Interviewer: An arginine on a helix stands beside a patch of small, mostly hydrophobic strand residues on our target, the thiamine biosynthesis protein ThiS from Aeromicrobium.

The target sequence is: MTAGHISIVLDGTPTKVPAGSTLRETIARHIDRELDASSAPIDGGRLGVAVAVDGMVVPRGDWHDHLMVDGAAVDVVTATQGG

The starting design, an 80-residue minibinder, is: SKYYRIMMELVNEIYKLIKGDPEAARQFLRVYMKLEDIMGESEESFEKILERFYENIKASPALQKYLSEIEEMFEEVKKQ

Here is the predicted structure of the unmutated complex.
Amino acid sequence: MTAGHISIVLDGTPTKVPAGSTLRETIARHIDRELDASSAPIDGGRLGVAVAVDGMVVPRGDWHDHLMVDGAAVDVVTATQGG
Amino acid sequence: SKYYRIMMELVNEIYKLIKGDPEAARQFLRVYMKLEDIMGESEESFEKILERFYENIKASPALQKYLSEIEEMFEEVKKQ
């Protein structure tokens, strides 16, 4: 068994994540925030993040169920981006 | 719900159209962010939420050049 990592492209940057990672885990690490099972911040604030994977928008409620696949292209937009 | 699926199909149809244009893609994802908040918080009807989504698209400068095709997509959804 390969107990390693897979490589994804996160906002254009090759990024290694543990094999079996979900999108929620991946996004939580990327934005450095803790998220609950519904992908809401544990601290109770609004999550100002939208995500697309391989050219399809993934709603926050589906992040926990979205397994990362080797070579996935992940695009992340935050509320403070471009502001 | 079936309205949630209809909305997400519309979202992804639009995203497919504009994702090759980086500025349009960024502005659309910001509009989607607002839509997601509305759908989670609002008690408005599906039709009203759809109207607000369209208004936010119209208000986004980088999405203007795609409006004709986006309008057609919205009209198809309204027939349901």

How do they meet?

Designer: That arginine is the target's R60, and together with R46 it faces acidic residues on the binder's second helix. The same helix covers the target's G48 to A50 and V77 to A79, while the first helix lies around the target's V57. All structures and binding effects here are computed predictions, with no experimental measurements behind them. Each trial is compared with the parent, the best design so far.

Interviewer: The first trial makes M8L, N12L and R30L in the binder. M8 rests on the target's V57 and P59, N12 touches M56 and hydrogen-bonds to the V57 backbone, and R30 lies on V77 while bonding to the backbone of T78 and A79. Is the variant predicted to bind worse than the parent?

Designer: Yes, far worse. It has no reliable docked position. Leucine side chains cannot form those hydrogen bonds, which may be the reason, but no single mutation can be blamed.

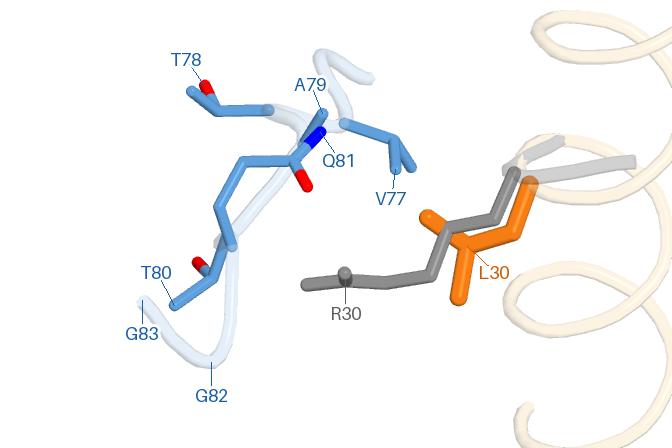
R30L near target residues V77 to G83, with the old side chain gray, the new one orange and the target's residues blue. Only one of the repeated predictions is pictured each time, with dashes for its possible hydrogen bonds; some don't hold up in repeat predictions, and the text doesn't count them.

Interviewer: Binder E36 lies against the target's R60, forming a salt bridge and a hydrogen bond to its backbone. Say we put in E36Q. Predicted gain, loss, or no real change?

Designer: A large predicted loss. Q36 only grazes the target's P59 and R60. Glutamine is about the same size as glutamate, so the missing negative charge is the likely cause.

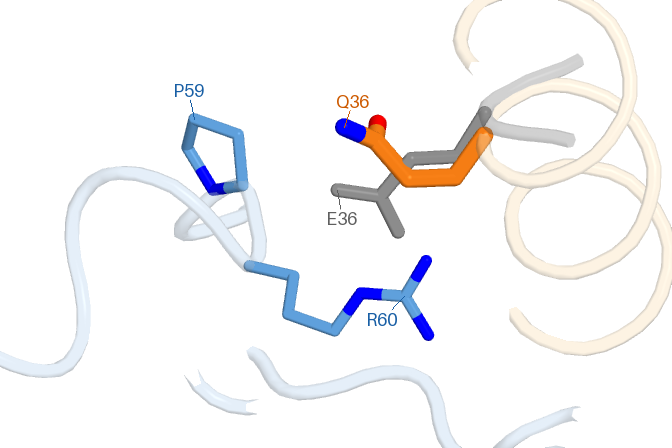
E36Q beside the target's P59 and R60.

Interviewer: Binder M33 covers the target's G48, V49, A50, V77, T78 and A79. What would you expect M33I to do to binding strength?

Designer: Probably strengthen it. I33 gives up V77 but keeps the rest of that patch. The contacts alone don't explain the gain, though a compact, less flexible side chain may settle more easily on these small residues. M33I is carried forward.

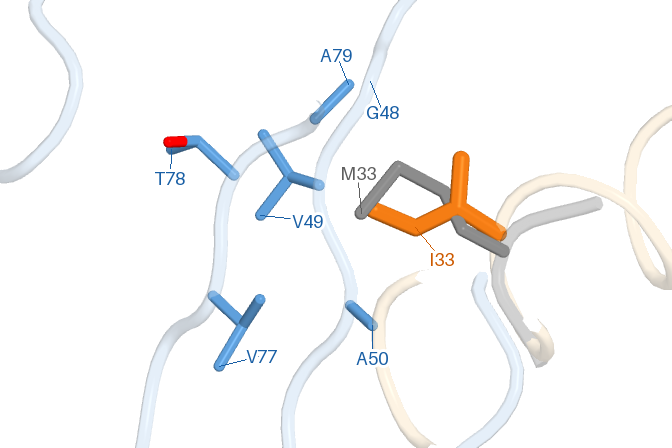
M33I among the target's G48 to A50 and V77 to A79.

Interviewer: In this new parent, E36 keeps its bonds to the target's R60 and also touches P59. True or false: with E36K, predicted binding falls below the parent's.

Designer: True, it is predicted to bind less well. K36 hydrogen-bonds to the target's V49 backbone instead, and binder Y32 picks up A50. However, binder D37 loses its salt bridge to R60, and binder M8 leaves V57. A positive charge probably sits poorly beside the arginine.

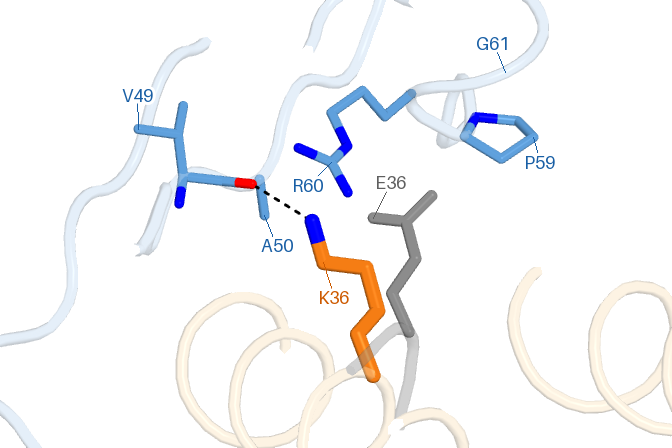
E36K with the target's V49, A50, P59 and R60.

Interviewer: Binder Y32 leans on the target's V57. In which direction does Y32S push predicted binding?

Designer: Steeply downward. S32 merely brushes the target's A50. Binder R30 gains contact with A79, but binder M8 leaves V57, and the salt bridges from binder E36 to R60 and binder E41 to R46 disappear. Removing the ring likely leaves a gap that unsettles the wider interface.

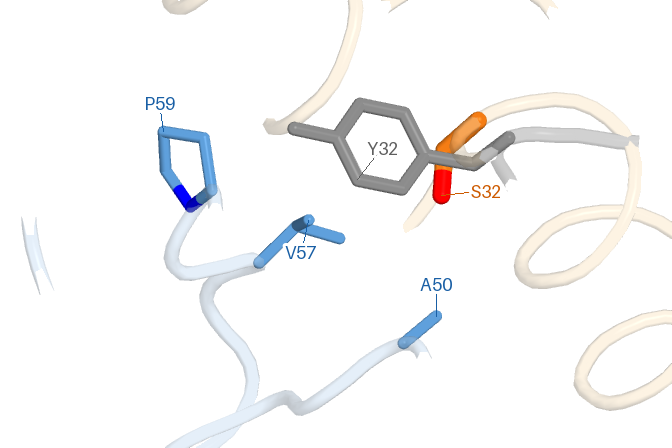
Y32S near the target's A50, V57 and P59.

Interviewer: I18V, M39L and S68P change binder residues with no lasting target contact. Is this variant expected to bind worse than the parent?

Designer: No, it is predicted to be about equivalent, and the parent stays. The new residues don't engage the target either. Proline can disrupt a helix, but here in the fourth helix any cost is not apparent.

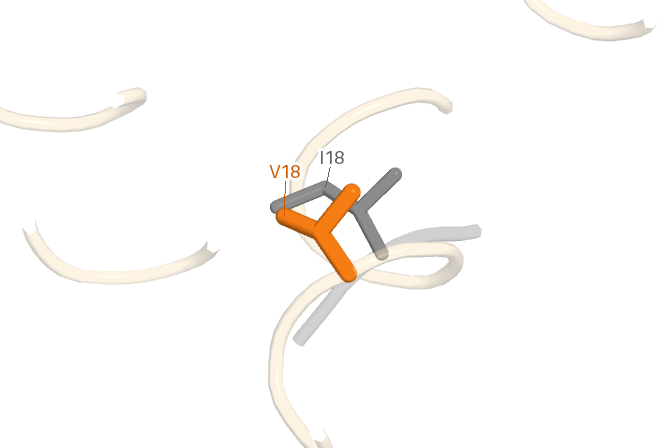
I18V, with no target residue close enough to be drawn.

Interviewer: Binder R30 now lies on the target's V77 and hydrogen-bonds to the T78 backbone. Suppose we introduce R30N. Gain, loss, or no real change?

Designer: A predicted loss. N30 makes only glancing contact with the target's V77 and A79. Asparagine is polar, but probably too short to reach the backbone as arginine does.

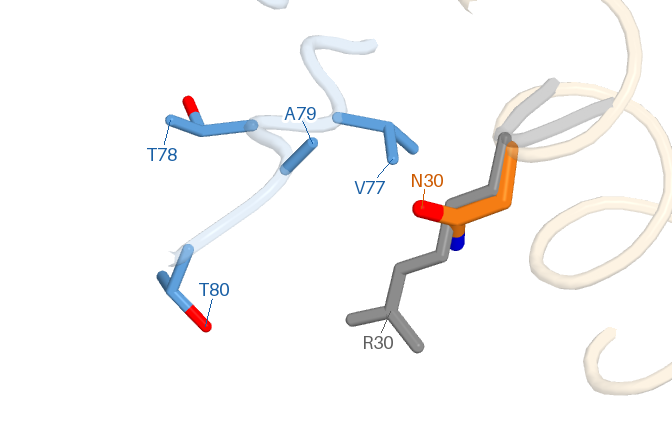
R30N beside the target's V77 to T80.

Interviewer: Next come V11T, Y15W and R30T together. Binder V11 touches the target's V57, binder Y15 covers A52, G55 and V57, and binder R30 meets V77 and T78. What effect do you expect on binding?

Designer: Probably a severe weakening. No dependable binding arrangement emerges. Threonine puts a hydroxyl against a hydrophobic surface at 11 and shortens the reach at 30, while tryptophan may crowd position 15. Any of these could contribute.

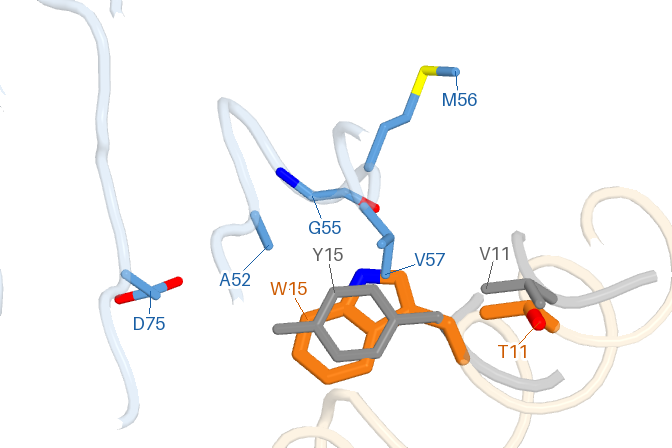
Y15W and V11T near the target's A52, G55, M56, V57 and D75.

Interviewer: Binder K19 touches the target's G55, binder L29 sits on A50 and V77, and binder D37 pairs with R46 and R60. True or false: with K19R, L29D and D37Q, the binder no longer matches the parent.

Designer: True, it is predicted to bind far less well, and its placement becomes uncertain. L29D would press a charge onto a hydrophobic patch, and D37Q removes a charge from beside the arginines. Both are plausible causes, but the trial doesn't separate the three mutations.

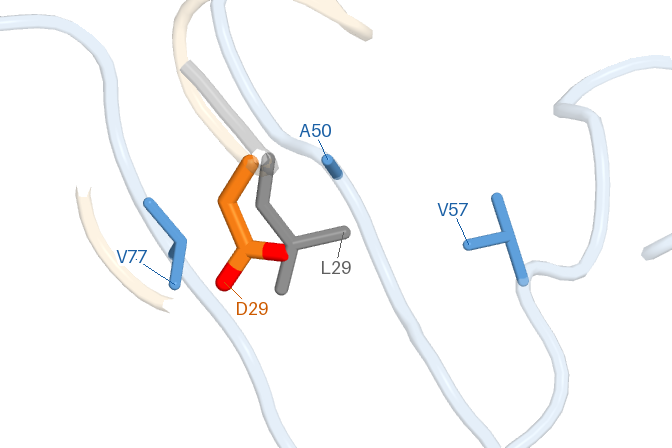
L29D laid onto the earlier design's pose, with the target's A50, V57 and V77.

Interviewer: Take N12R, I33V and D37E. Binder N12 meets the target's M56 and the V57 backbone, binder I33 covers G48 to A50, T78 and A79, and binder D37 bridges R46 and R60. Which way does predicted binding move?

Designer: Downward. R12 scarcely reaches M56, V33 loses T78 and A79, and E37 pairs only with R46. Binder E36 also loses its R60 salt bridge, and binder M8 its V57 contact. Every mutated position gives something up, so the cost may be shared.

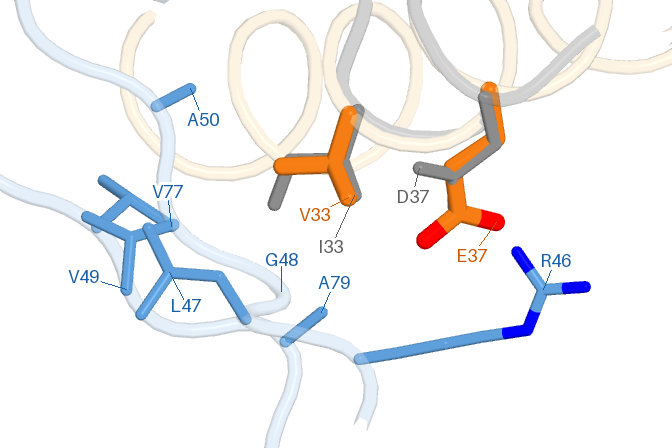
I33V and D37E with the target's R46 to A50, V77 and A79.

Interviewer: Binder E41 forms a salt bridge with the target's R46. Is the E41D variant a worse binder than the parent?

Designer: No, it is computed to be about equivalent, and it is not kept. D41 makes the same salt bridge, suggesting that the flexible arginine can accommodate a shorter acid.

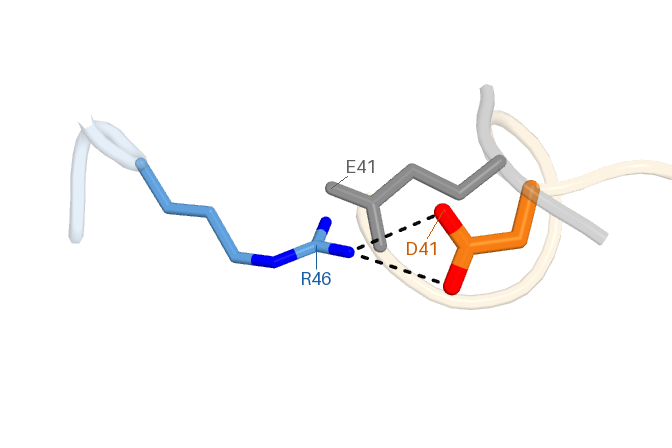
E41D beside the target's R46.

Interviewer: Say we build in N12Q, G40E and K65Q. Binder N12 touches the target's M56 and bonds to the V57 backbone, while binder G40 and K65 have no regular target partners. Gain, loss, or no real change?

Designer: A predicted gain, and all three are carried forward. Q12 keeps the old contacts and also rests against V57, although binder M8 slips off it. E40 adds a salt bridge to the target's R60, and Q65 stays out of the interface. The new packing and charge pairing are the likely contributors, but neither is tested alone.

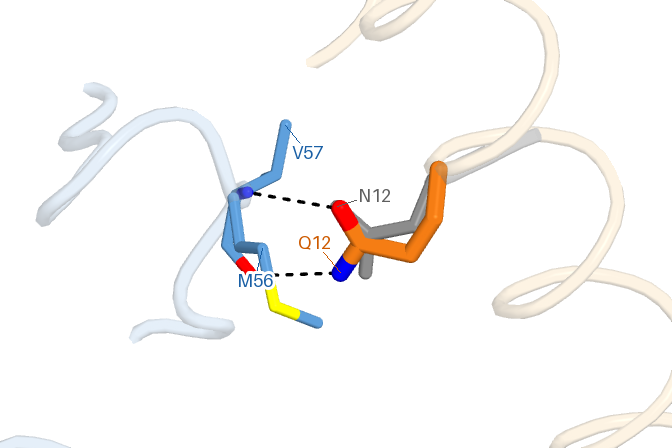
N12Q beside the target's M56 and V57.

Interviewer: On that parent, consider P22K, Y32F and S68K. Of these binder positions only Y32 consistently touches the target, at V57. What do you expect them to do to binding, if anything?

Designer: Probably nothing much, so the parent stays. F32 contacts the target's V57 and P59, and neither lysine finds a target partner. Binder L29 gains V57 and binder E36 gains P59, without evident benefit. The tyrosine hydroxyl appears dispensable.

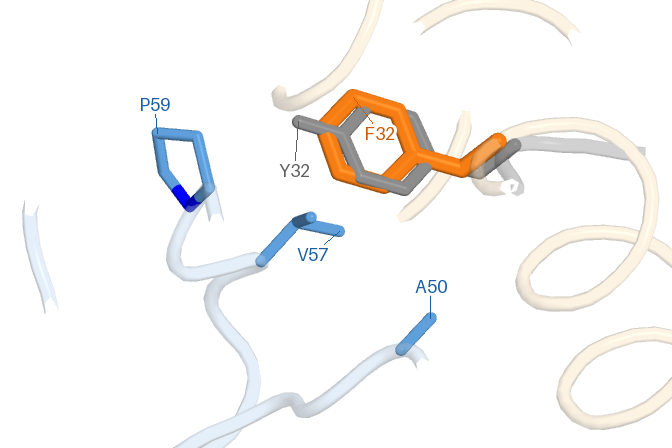
Y32F with the target's A50, V57 and P59.

Interviewer: The parent still has Y32 against the target's V57. True or false: Y32E leaves it binding less well.

Designer: True, predicted binding is weaker. E32 still touches V57, and binder E36 gains P59, but binder I33 loses the target's T78. Taken with serine and phenylalanine, this suggests that the spot suits a large, mostly nonpolar side chain.

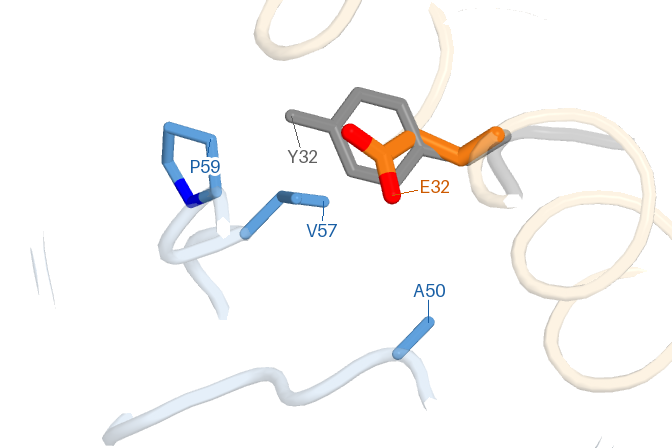
Y32E near the target's A50, V57 and P59.

Interviewer: Now I18V, Y32F and N56F. Binder Y32 rests on the target's V57, while binder I18 and N56 make no stable target contact. In which direction do these push predicted binding?

Designer: Nowhere much, and none is kept. F32 again meets the target's V57 and P59, and binder L29 reaches V57. Binder V18 and F56 stay out of the interface, so the retained ring probably just does the same job.

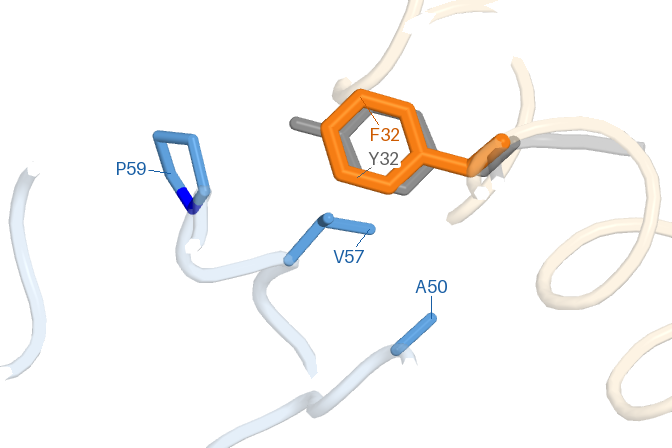
Y32F beside the target's A50, V57 and P59.

Interviewer: Binder K79, in the fourth helix, has no persistent contact with the target. Is K79A predicted to bind worse than the parent?

Designer: No, about the same, and the parent stays. The alanine makes no regular contact either, so there is presumably little to gain or lose.

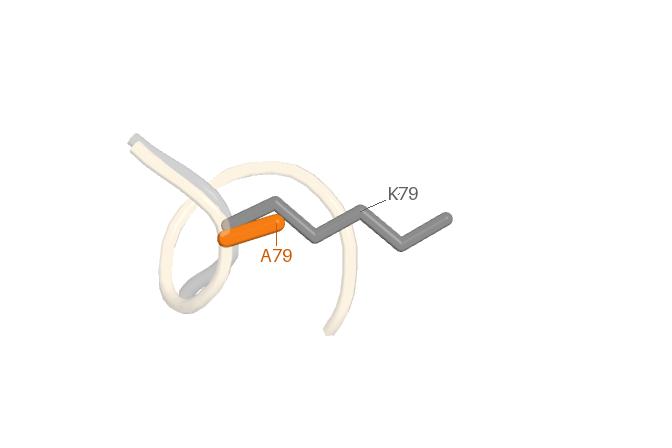
K79A in the binder, with no target residue near enough to be drawn.

Interviewer: Suppose we combine K2R, I18V and Y32F. Binder K2 and I18 have no settled target partners, and binder Y32 lies on the target's V57. Gain, loss, or no real change?

Designer: No real change is predicted, and these are not kept. R2 and V18 remain unengaged, F32 touches the target's V57 and P59, and binder L29 adds V57. Once more, extra contacts need not mean stronger predicted binding, and either ring seems to serve.

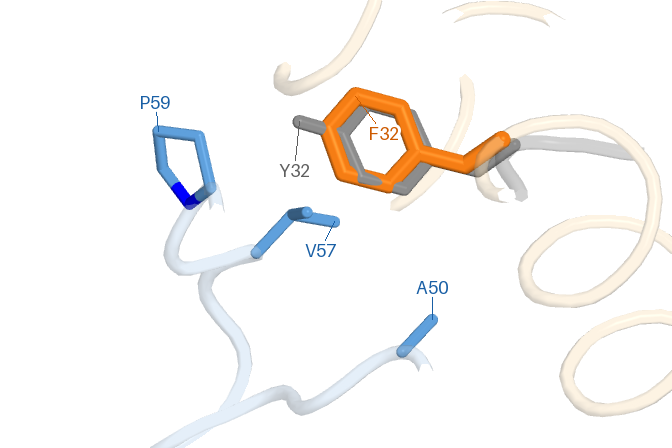
Y32F and the target's A50, V57 and P59.

Interviewer: Which design comes out best overall?

Designer: The one carrying M33I, N12Q, G40E and K65Q. It is predicted to bind far better than the start, with a confidently modelled interface.

Its sequence is: SKYYRIMMELVQEIYKLIKGDPEAARQFLRVYIKLEDIMEESEESFEKILERFYENIKASPALQQYLSEIEEMFEEVKKQ

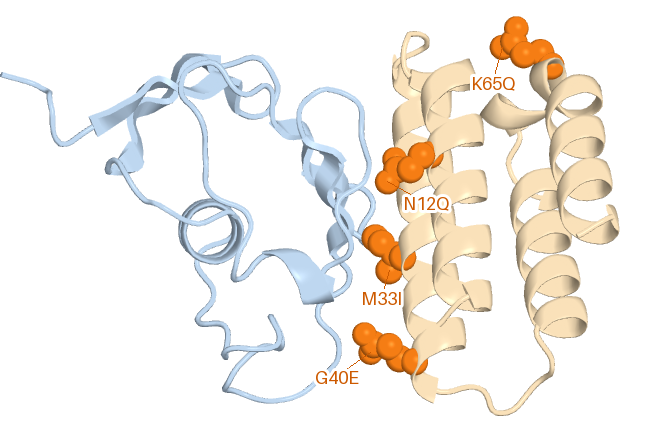
The whole final complex, with the target pale blue, the binder pale orange and the side chains that differ from the start as orange spheres.

Interviewer: What does this target want from a binder?

Designer: The predictions favor a hydrophobic center with an acidic flank. Binder L29 and I33 cover the strands around the target's A50, with isoleucine preferred to methionine at 33. Binder V11, Y15 and an aromatic ring at 32 surround the target's V57, and an amide at 12 bonds to its backbone. At the edges, binder Y4 and M8 meet the target's P59, and binder K19 meets G55.

On the flank, binder E36, D37, E40 and E41 pair with the target's R46 and R60. The case for an acid is clearest at 36, and either acid serves at 41. Arginine is favored over asparagine at binder position 30, although it has no lasting contact in the final model.

The predictions argue against neutralizing or reversing the charge at 36 and against trading the ring at 32 for a small or charged side chain. Less certainly, because those mutations come in groups, they also disfavor polar residues at 11 and 29 and the loss of the backbone hydrogen bond from position 12.